# Nanobody replacements at a helix-and-loop surface of RecX

The nanobody covers a mixed acidic and hydrophobic surface of the regulatory protein RecX from Nitrincola, formed by short stretches of helix and the loops beside them. All structures and outcomes here come from computational prediction, and none has been measured in an assay.

Target sequence: MKTPLDAAALKNRVIGLLARREYSRLELIQRLRQQAASVSILNNVLDALEQDGYLSDQRCAESFIRQRLGQYWGPKRIRYELQQKGIPASLINRLLEEADPDWDALALNLATKRFDLSGRADLKEQAKRLRYLVNYGFSYDQAQRALKTDLM

Starting nanobody: QVQLVESGGGLVQAGGSLRLSCAASGRTESIYSMGWFRQAPGKERESVAAIRWSSGRTHYADSVKGRFTISRDNSKNTVYLQMNSLKPEDTAVYYCAAIDIAVRFLESYIAYWGQGTQVTVSS

This is the structural model for those sequences.
């Protein structure tokens, strides 16, 4: 049984994590709550680090959006995962508006990478492709438009 | 991997013109948009102009609208920045930049940078 982490040990652990990437506050709570001496101590450490600018939900969300757009994720999946990280909807909306993604182009790029669109697809294959794009977080309409964009 | 090579920088008197070129090579089919940033001494790098590769749609910083024109030649994988009515405050290192995902031309999304070319506008 390990000794619970006090404020100094928690701070060092969080700084080490943040040196590797951005984290949301909720991610750090979920990661460290079982190791902390108390939730109150953990929250006080996170408050101080946030006040000092080391911890930022905004930077975490910005980094996540950039990475996932590069992986051709659609808007529904990006929004869902950010919500699970505890990022407020208003912040998610603002950051996505700033990036102004072309969701139809992203869906088409994903489809082009994953499928050979040069030939005709039967109805079974068309349904499979639609489901694949929807699973990546694109709406049915976005996915349908992307697959209808003929590259001939 | 995409490589960007700028050319056309130099010294010019205020009111003069320069034309910058940026040639892209490598996996150029991945490019969504290309454009230019600039950084003056002691200042942060700022966006100047961008052009969407497929459509030719352009965007300009307010400080250069009406004076600078961005254009492309897709057959040569090259983007041009025509800079007219140059002012001493246009003095900067100009960087060609490209993004390979379908988003706004913002510095945080740039995938590829050129090495930069110096533009100096004397009064």

Residues are numbered sequentially along each chain, without an antibody numbering scheme. The starting interface runs through CDR3, which meets target Arg66 and Leu69, the stretch from Glu98 to Asp102, and Leu106. Each mutant is compared with the parent sequence, meaning the best design up to that point.

## CDR3 and the neighbouring CDR2

Our model suggests that Arg104Lys with Leu106Gly, both in CDR3, severely hinders recognition of the target. In the parent, binder Arg104 forms a salt bridge with target Asp100 and hydrogen bonds with the backbone of Glu98 and Ala99, while binder Leu106 rests against Glu98. The mutant has no reliable docked position. Lysine keeps the charge but lacks arginine's broad hydrogen-bonding group, and glycine removes a packing side chain, so either could be responsible.

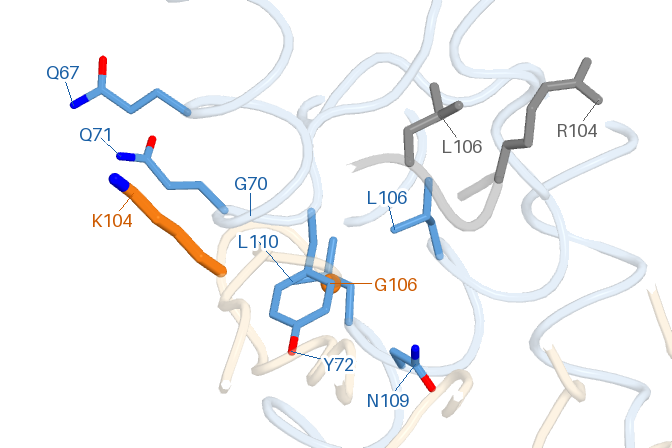
Arg104Lys and Leu106Gly with target residues including Gln71, Tyr72 and Leu106; in all close-ups, old side chains are gray, new ones orange and target residues blue. The close-ups each come from a single predicted structure, whose polar contacts are dashed; the description keeps to bonds found in a majority of the models.

Once Arg57Ser in CDR2 and Asp100Leu in CDR3 are introduced, the nanobody is predicted to bind more tightly. Neither position touches the target steadily before or after, but the adjacent binder Ile101 gains packing against target Gly70. Removing a carboxylate near an acidic surface may help CDR3 settle, although the two effects cannot be separated here. Both replacements enter the parent sequence.

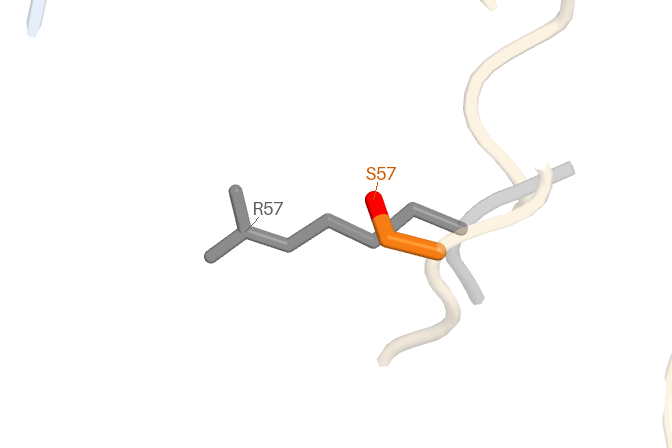
Arg57Ser, with no target residue near enough to be drawn.

With Ile101Leu and Ala102Met in place in CDR3, predicted binding falls sharply. Binder Ile101 normally lies against target Leu69 and Gly70, and binder Ala102 touches target Leu106 while its backbone hydrogen-bonds to that of target Asp102. The mutant cannot be placed with confidence. Leucine's different branching or methionine's length could disturb this close fit.

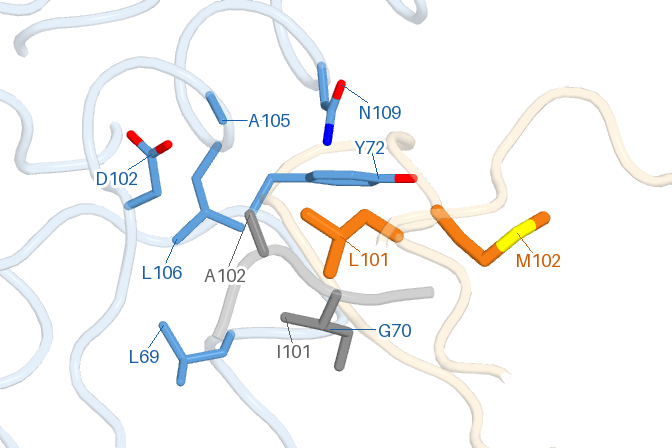
Ile101Leu and Ala102Met with target Leu69, Gly70, Tyr72, Asp102 and Leu106.

With Ser54Lys in CDR2 and Ala102Met, the nanobody is expected to hold the target far less firmly, and no dependable complex emerges. Binder Ser54 has no steady target contact to lose. Methionine is common to this mutant and the previous one, which suggests crowding at the backbone pairing with target Asp102, though it is never tested alone.

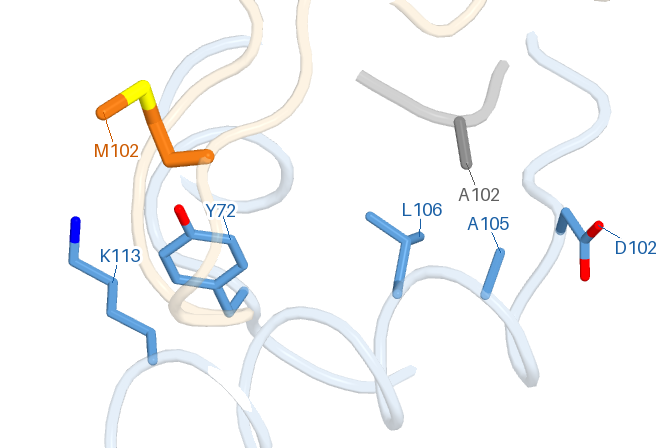
Ala102Met with target Tyr72, Asp102, Ala105 and Leu106.

## CDR3 packing contacts and CDR1

The model suggests that the CDR3 pair Val103His and Tyr109Gln greatly impairs recognition. In the parent, binder Val103 meets target Pro101, and binder Tyr109 lies against Arg66, Leu69 and Ala99. Both replacements put polar groups at largely nonpolar contacts, which may explain why the mutant finds no convincing position.

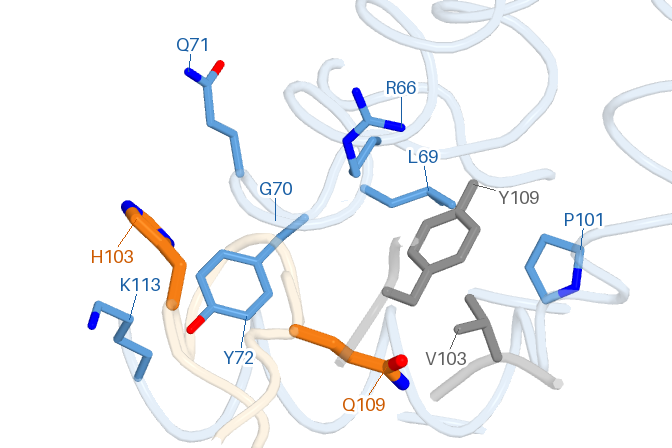
Val103His and Tyr109Gln with target residues including Arg66, Leu69 and Pro101.

Once Tyr109Arg is introduced alone, the nanobody becomes a much weaker binder in the prediction, with no well-defined complex. The flat tyrosine ring suits target Leu69, Ala99 and the aliphatic stem of Arg66. A flexible arginine probably covers them poorly, and it brings a positive charge close to that of Arg66.

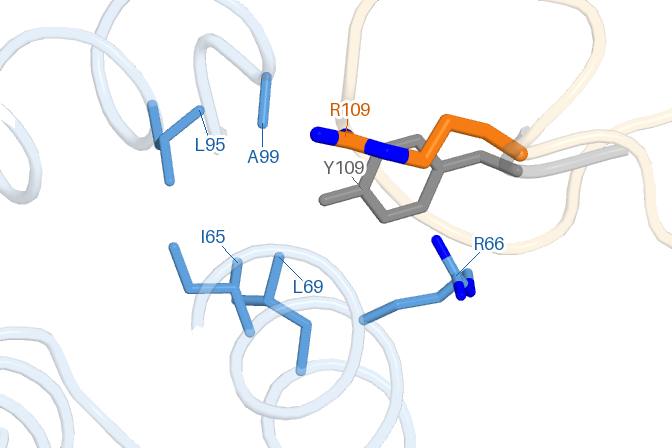
Tyr109Arg with target Ile65, Arg66, Leu69 and Ala99.

With Ser33Ala in place in CDR1, computed binding drops steeply and the docking becomes uncertain. Binder Ser33 makes no steady contact with RecX, so the contacts do not explain this result. Its hydroxyl may support loop structure within the nanobody.

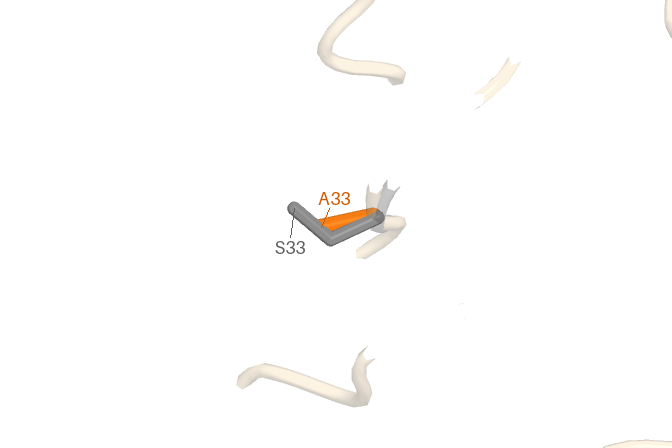
Ser33Ala, with no target residue within drawing range.

## CDR3 along the acidic loop and flanking helices

With Ala102Gly, the nanobody is predicted to hold the target more firmly. Glycine keeps the backbone hydrogen bond to target Asp102 but gives up alanine's contact with target Leu106. Binder Ile101 also loses its packing on Gly70, and binder Val103 largely withdraws from Pro101. These losses do not account for an improvement, but a residue without a side chain may let the backbones pair with less strain. Ala102Gly joins the parent sequence.

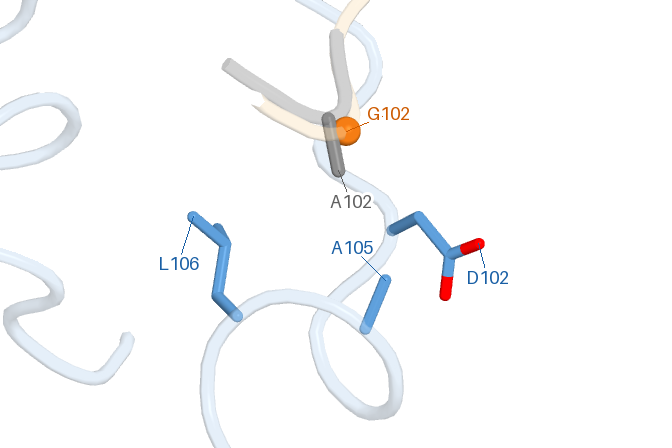
Ala102Gly with target Asp102, Ala105 and Leu106.

Our model suggests that Arg104Met strongly hinders recognition. In the current parent, binder Arg104 hydrogen-bonds to the backbone of target Glu97, Glu98 and Ala99, and both packs against and forms a salt bridge with Asp100. Methionine offers a long side chain without the charge or hydrogen-bond donors, and no credible complex results. The polar end of arginine therefore appears important.

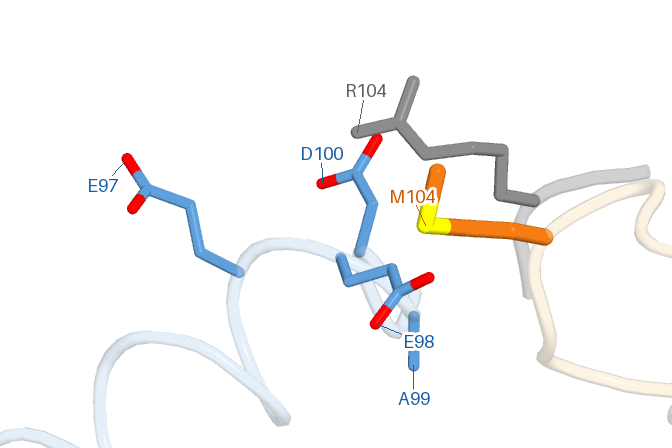
Arg104Met with target Glu97, Glu98, Ala99 and Asp100.

Once Tyr109Arg is introduced into this newer parent, the nanobody again becomes a far weaker predicted binder, without a settled position. Binder Tyr109 still covers target Arg66, Leu69 and Ala99 in the parent, and glycine at binder position 102 evidently does not compensate for replacing it.

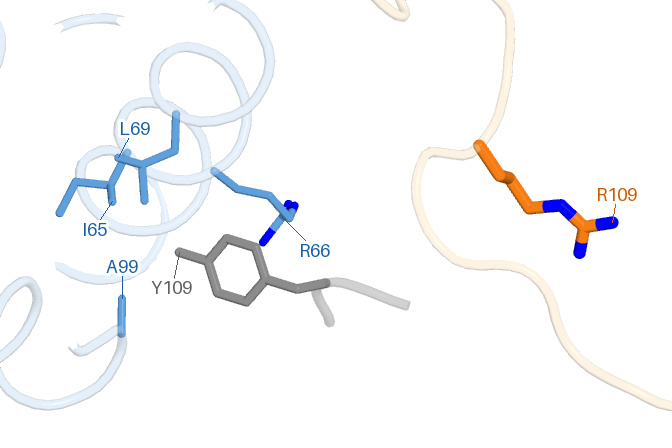
Tyr109Arg beside target Ile65, Arg66, Leu69 and Ala99.

With Leu100Gly and Gly102Pro in place, modelled binding falls heavily and the complex is no longer reliably placed. Binder Leu100 only grazes target Asn109, whereas Gly102 supplies the backbone hydrogen bond to target Asp102. Proline restricts the backbone and has no amide hydrogen to donate, making it a plausible cause, but glycine at position 100 could also loosen the loop.

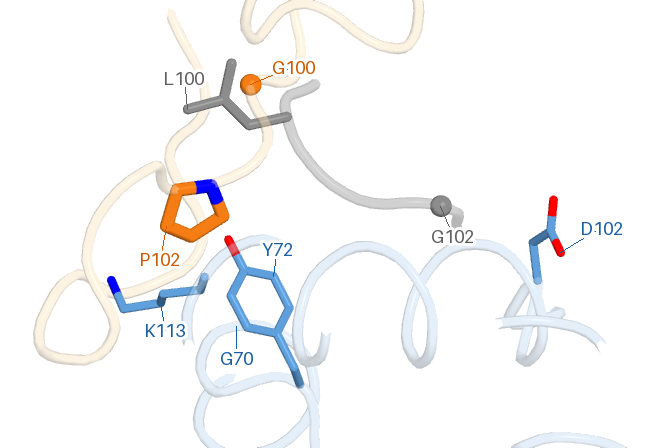
Leu100Gly and Gly102Pro with target Gly70, Tyr72, Asp102 and Lys113.

With Tyr109Gly, the nanobody is expected to grip the target much less firmly. The side chain that covers target Arg66, Leu69 and Ala99 is gone, and the mutant has no trustworthy docked position. Since glycine adds neither charge nor bulk, loss of the tyrosine itself seems sufficient to undo the interface.

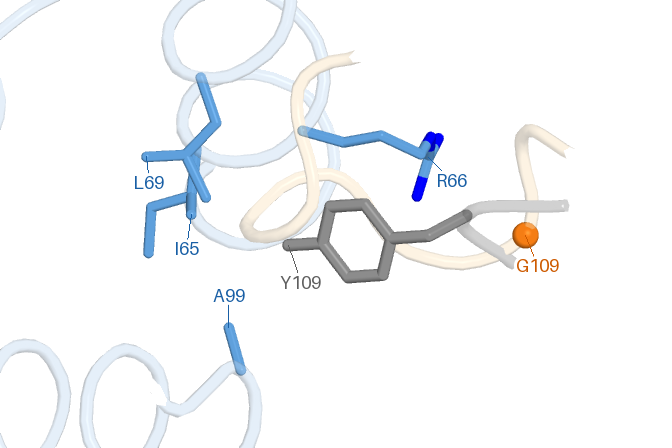
Tyr109Gly with target Ile65, Arg66, Leu69 and Ala99.

## CDR1 and CDR3 across the interface

The model suggests that Glu29Asp in CDR1 with Leu100Asp in CDR3 hinders recognition, though the complex persists. Binder position 29 has no steady contact in either form. Position 100 loses its light touch on target Asn109, while binder Tyr32 gains packing against target Asp102. Restoring the original aspartate fits the idea that negative charge is unfavorable there, but Glu29Asp may contribute.

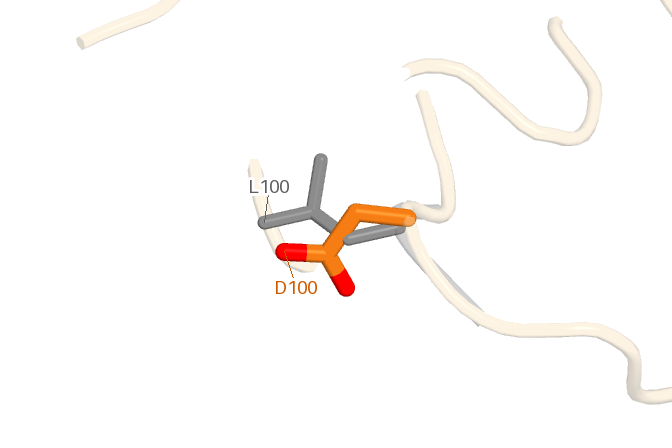
Leu100Asp, with no target residue close enough to appear.

Once Arg104Asn and Tyr109Phe are introduced, predicted binding becomes far weaker and the docking is unresolved. Asparagine is neutral and probably too short to reproduce arginine's bonds along target Glu97 to Asp100. Phenylalanine retains a ring that could cover Arg66, Leu69 and Ala99, so this pair does not establish whether the tyrosine hydroxyl matters.

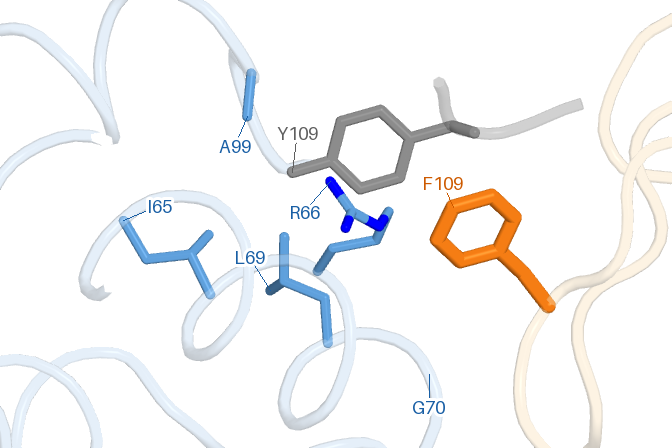
Tyr109Phe with target Ile65, Arg66, Leu69, Gly70 and Ala99.

With Val103Tyr in place, computed binding declines sharply, leaving no confident placement. Binder Val103 only brushes target Leu69, Ala99, Asp100 and Pro101, but it sits between two residues that hydrogen-bond to the target backbone. A large ring may not fit there without displacing them, which would also be consistent with the earlier histidine mutant.

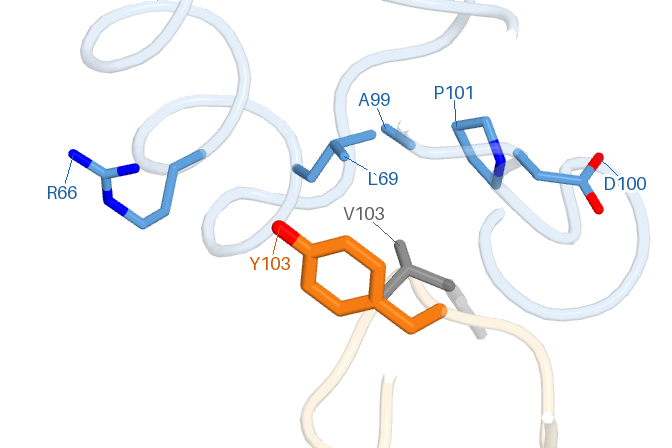
Val103Tyr with target Arg66, Leu69, Ala99, Asp100 and Pro101.

With Tyr32His in CDR1 and Arg104Tyr, the nanobody is predicted to hold the target far less firmly, and its position is uncertain. Binder Tyr32 hydrogen-bonds to target Asp102 in the parent, a reach that the shorter histidine may lack. Tyrosine at position 104 cannot form the salt bridge with target Asp100. Either change could contribute.

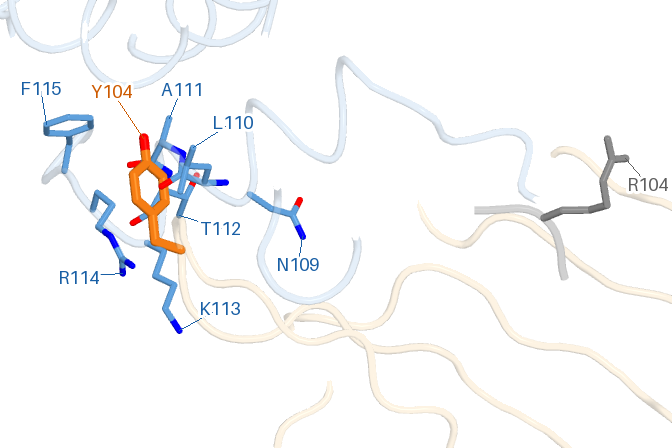
Arg104Tyr with target residues Asn109 through Phe115.

## The complete interface

The best design carries Arg57Ser, Asp100Leu and Ala102Gly. It is predicted to bind far better than the starting nanobody, with moderate confidence in the modelled interface.

Final nanobody: QVQLVESGGGLVQAGGSLRLSCAASGRTESIYSMGWFRQAPGKERESVAAIRWSSGSTHYADSVKGRFTISRDNSKNTVYLQMNSLKPEDTAVYYCAAILIGVRFLESYIAYWGQGTQVTVSS

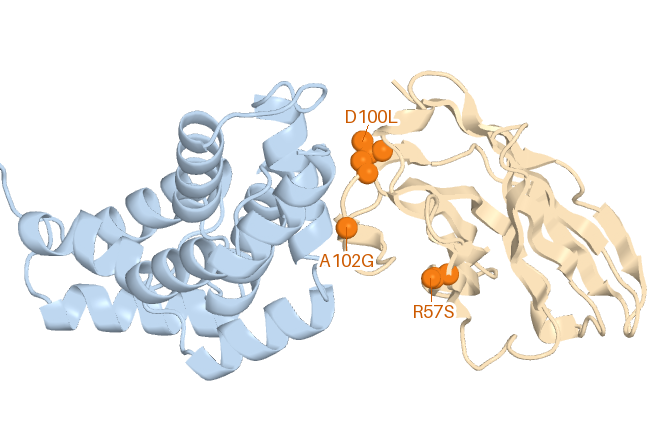
The whole final complex, with the target pale blue, the binder pale orange and side chains that differ from the start shown as orange spheres.

The predictions favor a binder that combines polar bonds along target Glu97 to Asp102 with packing on the adjacent hydrophobic surface. Arginine at binder position 104 supplies the salt bridge to target Asp100 and bonds to the nearby backbone. Glycine at binder position 102 pairs with the backbone of target Asp102, a residue that binder Tyr32 also hydrogen-bonds. Tyrosine at binder position 109 covers target Arg66, Leu69 and Ala99, while the branched, nonpolar Ile101 meets target Leu69, Tyr72 and Leu106.

Around these contacts, the predictions favor a compact valine at binder position 103 and retention of Ser33. On evidence from paired replacements only, they also favor leucine over aspartate at position 100. They argue against replacing binder Arg104, removing the ring at position 109 or adding bulk at position 103, and more tentatively against methionine or proline at position 102.